The target was a glutaredoxin domain-containing protein from wheat, Triticum, and the sequence used may be just one domain of it. Its site was a mostly helical surface, met by a nanobody of 123 residues.

The target sequence: MVSSTNEVRRTVQERPVVVVGRPECCLAVVARHLLLRQGVNPAVLEVSYDADPATLVYALRSKDDNTKLVTDVAFPVVFVGGRLLGGLDRLITMHIAEELVPLLRQAGALWL

The starting nanobody: QVQLQESGGGLVQAGGSLRLSCTASGRTSSIIVMGWFRQAPGKEREFVATVLLIDGFTDYADSVKGRFTISRDNAKNTVYLQMNSLKPEDTAVYYCAAIAIYSGRGRSAREYWGQGTQVTVSS

Predicted starting complex, target first:
């Protein structure tokens, strides 16, 4: 089921970790499995095949946020604590640098 | 830019073992993840296993944990899927996948797929 921009916005505000991808996106499966290995069960949402990730990210910005248009994001996109983390490349980079678990804990996705 | 070649599929009796291999060629320095997906007739393609090439971190679908092992050959841009205790439910076309990160126009992940290798597990 394809999610609307409003459904994505609501989920990003409500869940500590959200993965957004195209239907049947194998890269999103990798992102989800990496997060599950850390003990986090992310919300996974699907958007239209022709959705543009930069447009989606821009639409989700807070009006108080001095956010530039992000043009180098690709699906899947990952939100942690209501904020854009980045794509799969960013998630993997943070995992390797041992920065992912602290970020997840700060966002309330991991207990203790 | 990346080409993947699978080998090792075939017909095997339930309880048997098979080892798949996948060799990457082309612009392989950009590859950060390799893995295996499978598709049975009439079903959607499903995740089987992945390995991060930088640190060797592996992940598996619940349905294959304890039976399948993904590994890599550090010298050859090759990953293997050792499949033990095979069941008829493991019958599928197995696809190798690679995820590459390119730094050109920003950071982007690209996925590459092999043509697939048939695994058939008979009762």
């Amino acid at each position: 089921m394809v999610s609307s921009t409003n459904e994505v916005r609501r989920t990003v505000q409500e869940r500590p970790v959200v993965v957004v991808g195209r239907p049947e996106c194998c890269l999103a499966v990798v992102a989800r499995h990496l997060l599950l290995r850390q003990g986090v069960n992310p919300a996974v949402l699907e958007v239209s095949y022709d959705a543009d990730p930069a447009t989606l990210v821009y639409a989700l910005r807070s009006k108080d946020d001095n956010t530039k248009l992000v043009t180098d994001v690709a699906f899947p996109v990952v939100f942690v604590g209501g904020r854009l983390l980045g794509g799969l490349d960013r998630l993997i980079t943070m995992h390797i640098a041992e920065e992912l678990v602290p970020l997840l804990r700060q966002a309330g996705a991991l207990w203790l | 830019q990346v080409q993947l070649q699978e080998s090792g599929g075939g017909l095997v009796q339930a309880g048997g073992s098979l080892r798949l291999s996948c060799t990457a060629s082309g612009r392989t320095s950009s590859i950060i993840v390799m893995g295996w997906f499978r598709q049975a007739p009439g079903k959607e393609r499903e995740f089987v296993a992945t390995v991060l090439l930088i640190d060797g971190f592996t992940d598996y679908a619940d349905s294959v944990k304890g039976r399948f092992t993904i590994s890599r050959d550090n010298a050859k841009n090759t990953v293997y899927l050792q499949m033990n205790s095979l069941k008829p439910e493991d019958t599928a076309v197995y696809y190798c996948a690679a995820i590459a990160i390119y730094s050109g126009r920003g950071r982007s992940a690209r996925e590459y797929w092999g043509q697939g290798t048939q695994v058939t597990v008979s009762s």

One side of the site ran from the target's Cys26 to Arg37, and the other from Leu88 to Ile96. Residues are numbered sequentially along each chain, without an antibody numbering scheme. All structures were computed, and every effect came from comparing predicted interfaces, so nothing here was measured.

The first trial changed Ile101 to His in the binder's CDR3, and the model suggested that this left affinity about where it was. Isoleucine had rested against the target's Asp89. Histidine kept that contact and added a hydrogen bond, perhaps only repaying the cost of taking polar groups out of water. The starting design remained the running best.

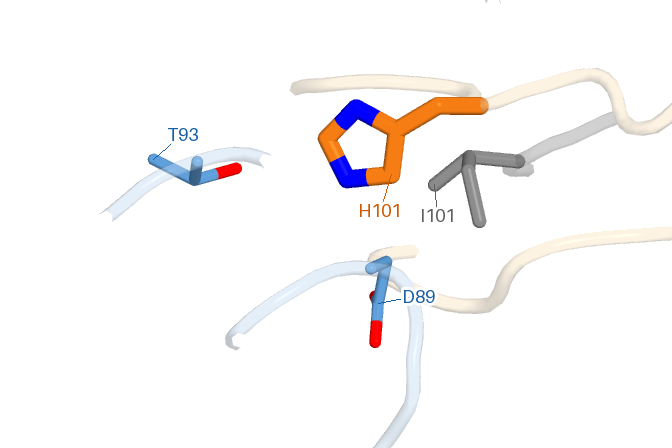
Ile101 to His near the target's Asp89 and Thr93, with the old side chain gray, the new one orange and target residues blue. The close-ups each come from a single predicted structure, whose polar contacts are dashed; the discussion ignores those that don't recur across predictions.

In the event of Gly106 to Asp, Arg107 to Leu and Glu111 to Asp together, all in CDR3, affinity was expected to decrease. Gly106 had made no lasting contact, Arg107 had grazed the target's Asp89, and Glu111 had leaned on its Leu27. The variant could not be placed with confidence, leaving the cause open, and it was dropped.

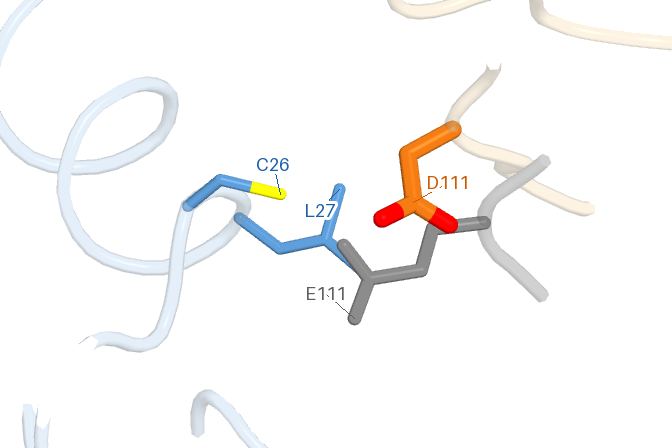
Glu111 to Asp, beside the target's Cys26 and Leu27.

As a result of Ile54 to Tyr, in CDR2, predicted affinity was essentially neither gained nor lost. Neither side chain made steady contact with the target, so the ring apparently had nothing to work with. Isoleucine stayed.

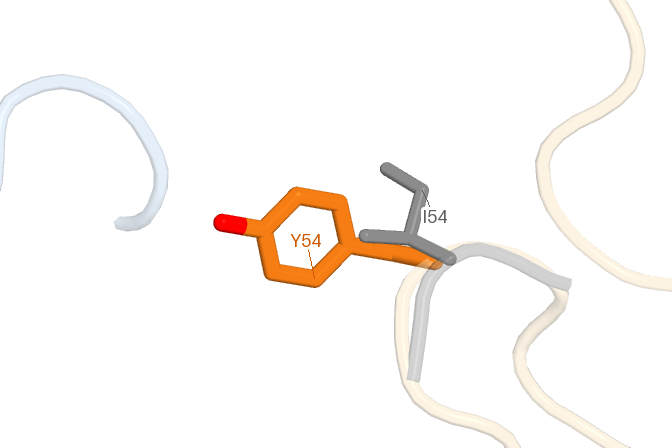
Ile54 to Tyr, with no target residue near enough to draw.

With Leu53 to Trp and Asp59 to Tyr in CDR2, the binder outperformed the running best in predicted affinity. Position 53 stayed clear of the target before and after. Asp59 had touched only the target's His33, whereas tyrosine lay along His33, Leu36 and Arg37 and hydrogen-bonded to the backbone of His33 and Arg37. The binder's Ile99 also reached the target's Cys26. Tyrosine's longer reach was the likelier explanation, though it was not tested alone. Both mutations were carried forward.

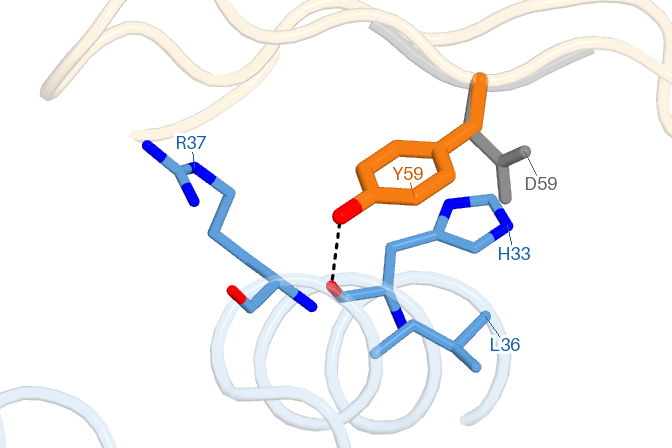
Asp59 to Tyr, with the target's His33, Leu36 and Arg37.

With Ile99 to Thr and Ser108 to Pro in CDR3, modelled binding fell. Ile99 had covered the target's Cys26, Leu27 and Val30, but the smaller, more polar threonine kept only Leu27. Proline settled against the target's Asp89, which serine had merely brushed, while the binder's Tyr59 stopped packing against Arg37. Uncovering a hydrophobic patch plausibly contributed, and the pair was discarded.

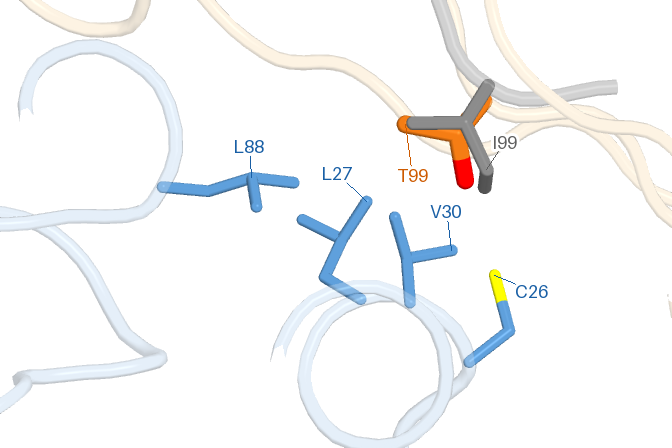
Ile99 to Thr, among the target's Cys26, Leu27, Val30 and Leu88.

Against the running best, the variant with Ile101 to Tyr and Ser108 to Lys lost heavily on predicted affinity. Tyrosine touched the target's Asp89, as isoleucine had, and lysine formed a new salt bridge with its Asp72. These contacts did not explain the loss, but they showed that an extra salt bridge is no guarantee of improvement. Neither mutation was kept.

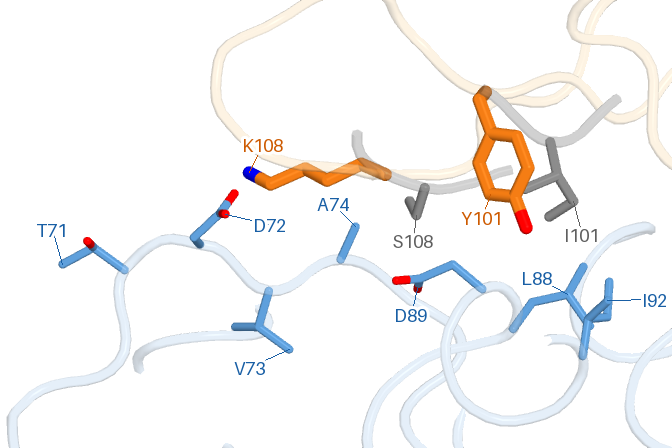
Ser108 to Lys and Ile101 to Tyr, near the target's Asp72, Asp89 and Ile92.

The model suggested that Thr50 to Asn, Asp55 to Gly and Ile99 to Met left affinity far lower than before. In the running best, CDR2 had offered a hydrogen bond from Thr50 to the target's His33 and a salt bridge from Asp55 to its Arg37, while Ile99 covered the hydrophobic patch. With all of them altered, no reliable complex emerged and no single mutation could be blamed. The variant was set aside.

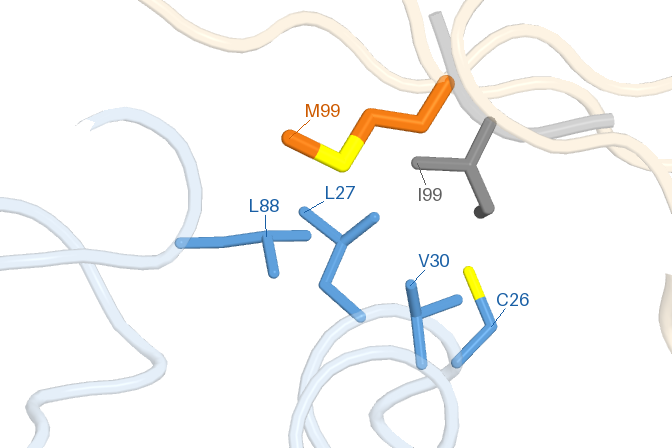
Ile99 to Met, with the target's Cys26, Leu27, Val30 and Leu88.

In the event of Phe57 to Trp in CDR2 and Gly106 to Asn in CDR3, affinity was expected to decrease sharply. Phe57 had lain against the target's Arg37, and Gly106 had no regular partner. The variant's placement was uncertain. A larger ring might have fitted poorly, or the loop might have needed glycine's flexibility. Both original residues stayed.

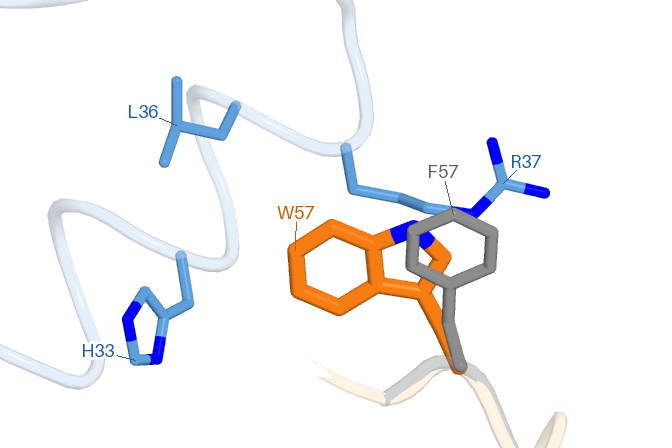
Phe57 to Trp, laid onto the earlier pose beside the target's His33, Leu36 and Arg37.

As a result of Phe57 to Ile alone, a great deal of predicted affinity was lost. Again there was no trustworthy pose, but this time the cause lay in one position. A flat ring can lie along an arginine such as the target's Arg37 in a way that branched isoleucine cannot, so shape probably mattered more than hydrophobicity. Phenylalanine was retained.

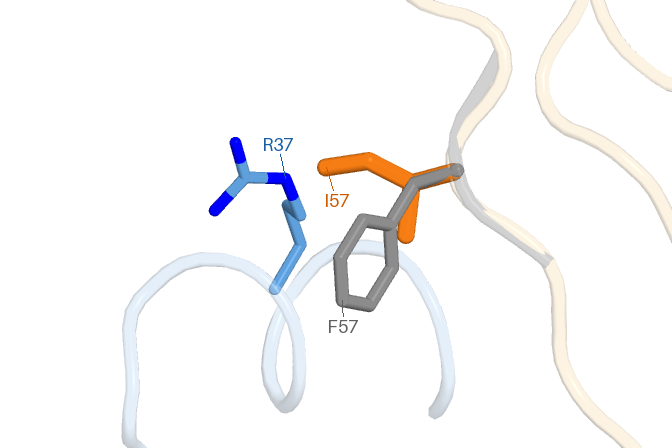
Phe57 to Ile, laid onto the earlier pose beside the target's Arg37.

With Arg107 to Tyr in CDR3, the binder was predicted to outperform the running best. Arginine had hardly reached the target's Asp89. Tyrosine packed against its Thr93 and Ile96 and made a backbone hydrogen bond with Thr93, while the binder's Ala109 gained one with Asp89. The binder's Tyr59 lost its packing against Arg37, and Ile99 its contact with Cys26. On balance, a ring seemed to suit this largely nonpolar stretch of helix better than a charge, and the mutation was adopted.

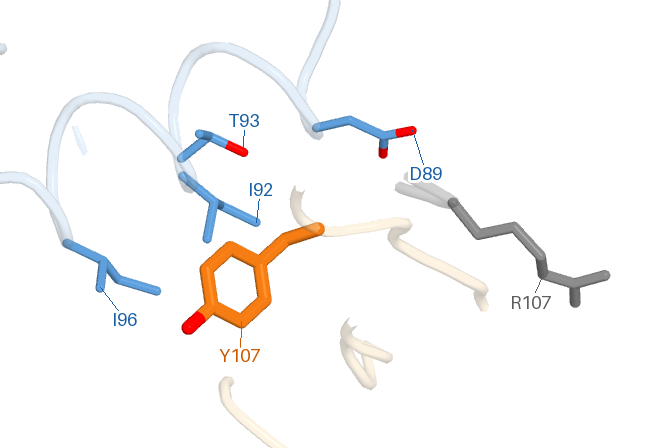
Arg107 to Tyr, with the target's Asp89, Ile92, Thr93 and Ile96.

With Thr50 to Val, Asp55 to Lys and Tyr59 to Leu, all in CDR2, modelled binding fell steeply. The nanobody took up a different pose. Valine lost threonine's hydrogen bond to the target's His33, lysine lay by Ile96 instead of pairing with Arg37, and leucine touched His33 and Leu34 without tyrosine's hydrogen bonds. Removing these polar anchors together probably unseated the loop. None of the mutations survived.

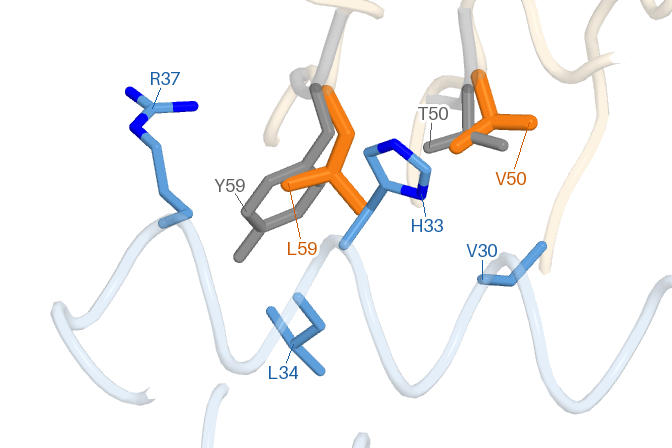
Tyr59 to Leu and Thr50 to Val, with the target's Val30, His33, Leu34 and Arg37.

Against the running best, the variant with Ile32 to Trp and Val33 to Phe in CDR1, plus Ile101 to Val, won on predicted affinity. Position 32 extended its reach from the target's Ile92 to His95 and Ile96, and position 33 from Val30 to His33 and Leu34. Position 101, by now against Ile92, stayed there. Smaller rearrangements followed, including a backbone hydrogen bond between the binder's Phe57 and the target's His33, and the loss of Tyr59's bond to Arg37. The larger rings probably filled spare room, although the credit could not be divided. This became the running best.

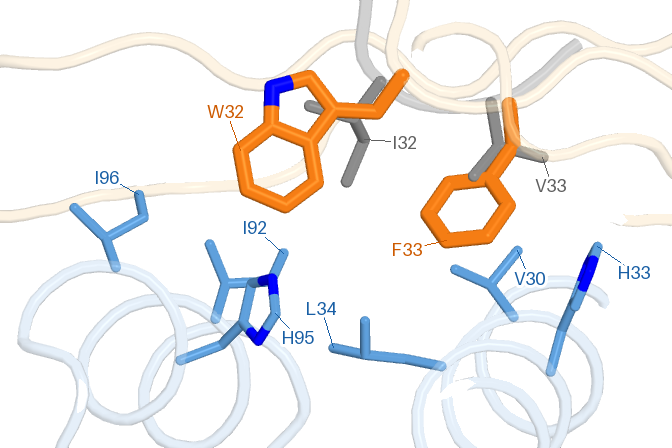
Ile32 to Trp and Val33 to Phe, with the target's Val30, His33, Leu34, Ile92, His95 and Ile96.

The model suggested that Asp55 to Glu with Phe57 to Leu left affinity much lower than before. Glutamate preserved the salt bridge to the target's Arg37. Leucine, however, only skimmed His33, giving up phenylalanine's backbone hydrogen bond and its spread across His33, Leu36 and Arg37. Given the earlier isoleucine result, the missing ring was the stronger suspect. The pair was dropped.

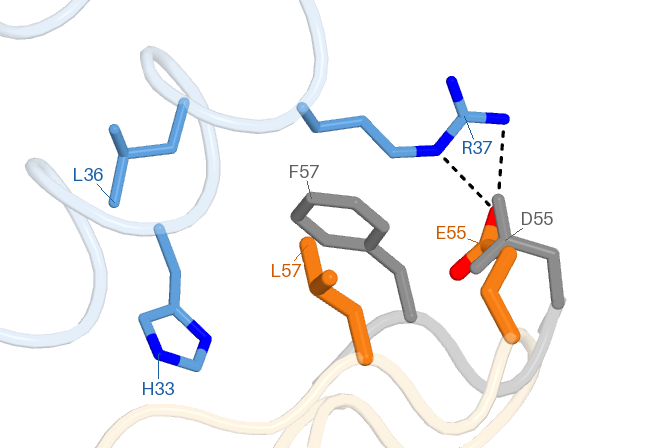
Phe57 to Leu and Asp55 to Glu, with the target's His33, Leu36 and Arg37.

In the event of Leu52 to His, in CDR2, affinity was expected to decrease greatly. Leucine had sat against the target's Arg37, whereas histidine lost that contact and scarcely met His33. A rigid, polar ring seemed a poor substitute for leucine's aliphatic shape, so leucine stayed.

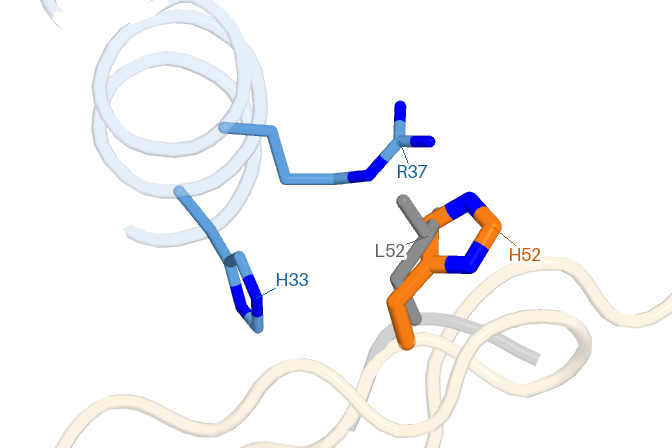
Leu52 to His, beside the target's His33 and Arg37.

As a result of Tyr107 to Phe, predicted affinity was neither gained nor lost to any clear degree. Both rings covered the target's Ile92, Thr93 and Ile96, which implied that the ring did the work and the hydroxyl was dispensable. The running best kept its tyrosine.

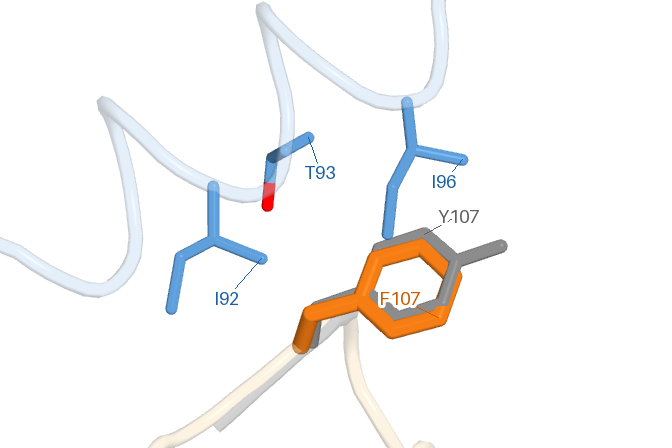
Tyr107 to Phe, against the target's Ile92, Thr93 and Ile96.

With Phe33 to Trp in CDR1, the binder outperformed the running best in the prediction. Tryptophan held on to the target's Val30 and His33 and exchanged Leu34 for Ile92. Its longer ring system thus spanned both sides of the site, a plausible source of the gain. It was carried forward.

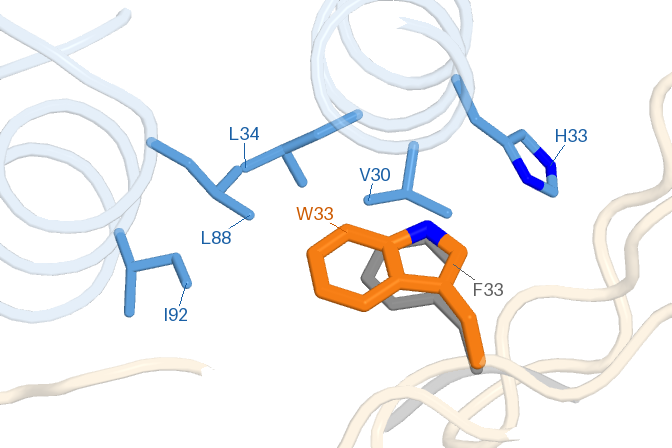
Phe33 to Trp, among the target's Val30, His33, Leu34, Leu88 and Ile92.

With Leu52 to Phe, computed binding fell. Leucine had been nestled against the target's His33 and Arg37, but phenylalanine only brushed His33 and Leu34. Since both a polar and a nonpolar ring had now done worse here, the position appeared to select for shape. Leucine was again retained.

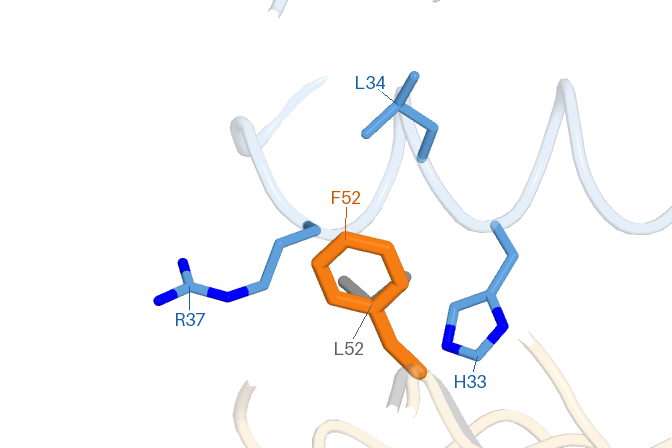
Leu52 to Phe, with the target's His33, Leu34 and Arg37.

Against the running best, the variant with Asp55 to Ser and Ser108 to Asn lost by a wide margin on predicted affinity. No dependable pose was found. Ser108 had only lightly touched the target's Asp89, so losing Asp55's salt bridge to Arg37 was the more obvious explanation, though an unproven one. Neither mutation was taken up.

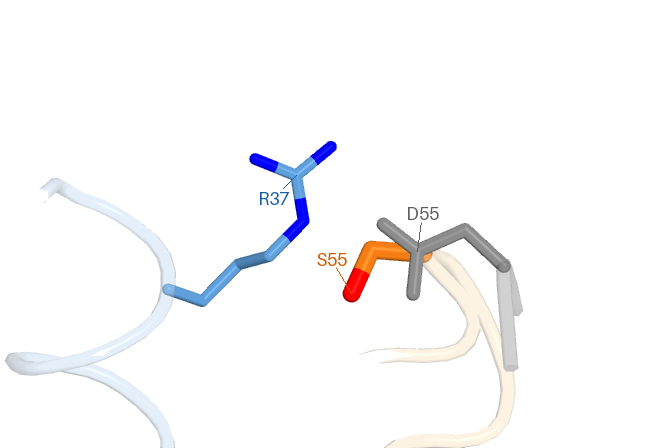
Asp55 to Ser, laid onto the earlier pose beside the target's Arg37.

The model suggested that Trp32 to Ser left affinity far lower than before. Serine kept the target's Ile92 but let go of His95 and Ile96, and the pose shifted. CDR3 picked up contacts with the target's Leu27, Leu88 and Asp89, while the binder's Phe57 lost Leu36 and its hydrogen bond to His33. Tryptophan's bulk apparently helped seat the whole nanobody, and it stayed.

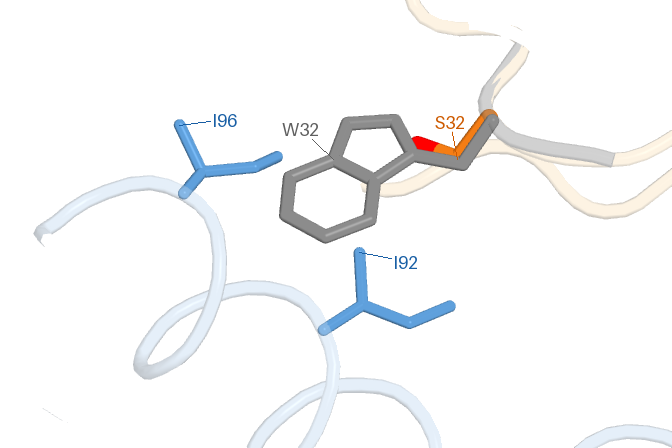
Trp32 to Ser, beside the target's Ile92 and Ile96.

The best design overall was therefore the one completed by Phe33 to Trp. It differed from the start at Trp32, Trp33, Trp53, Tyr59, Val101 and Tyr107, and was predicted to bind far better, with a confidently modelled interface.

Its sequence: QVQLQESGGGLVQAGGSLRLSCTASGRTSSIWWMGWFRQAPGKEREFVATVLWIDGFTYYADSVKGRFTISRDNAKNTVYLQMNSLKPEDTAVYYCAAIAVYSGRGYSAREYWGQGTQVTVSS

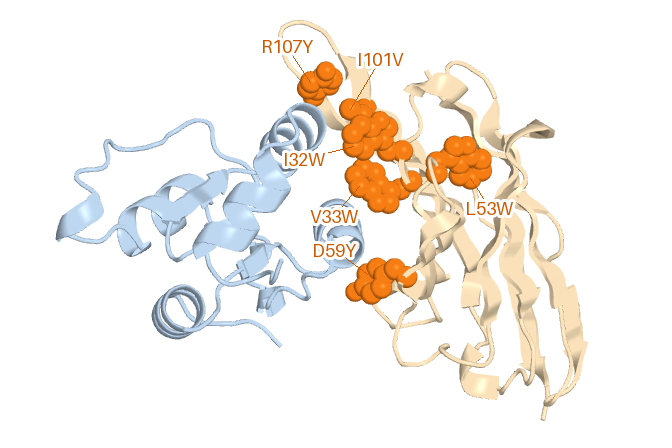
The whole final complex, with the target pale blue, the binder pale orange and the side chains that differ from the start as orange spheres.

So what did this target want? The predictions favored large aromatic side chains over its helices: Trp32 against the target's Ile92, His95 and Ile96, Trp33 bridging Val30, His33 and Ile92, and either Tyr or Phe at binder position 107 over Thr93 and Ile96.

Around the target's His33 and Arg37, they favored a closely fitted CDR2, with leucine at 52 and phenylalanine at 57. The best design also had Thr50 hydrogen-bonding to His33, Asp55 pairing with Arg37, and Tyr59 lying along the helix, by then hydrogen-bonded to Arg32. Its Ile99 covered the target's Cys26, Leu27 and Val30, with the framework's Phe37, Phe47 and Trp113 alongside. Support for positions 50, 55, 59 and 99 was less direct, because they were only ever mutated in combination.

The predictions argued against rings at binder position 52, branched aliphatic residues at 57, a small polar residue at 32 and, more tentatively, losing the negative charge at 55. They offered no reward for adding bulk where the target was out of reach, or for simply adding a hydrogen bond or salt bridge near its Asp89 or Asp72.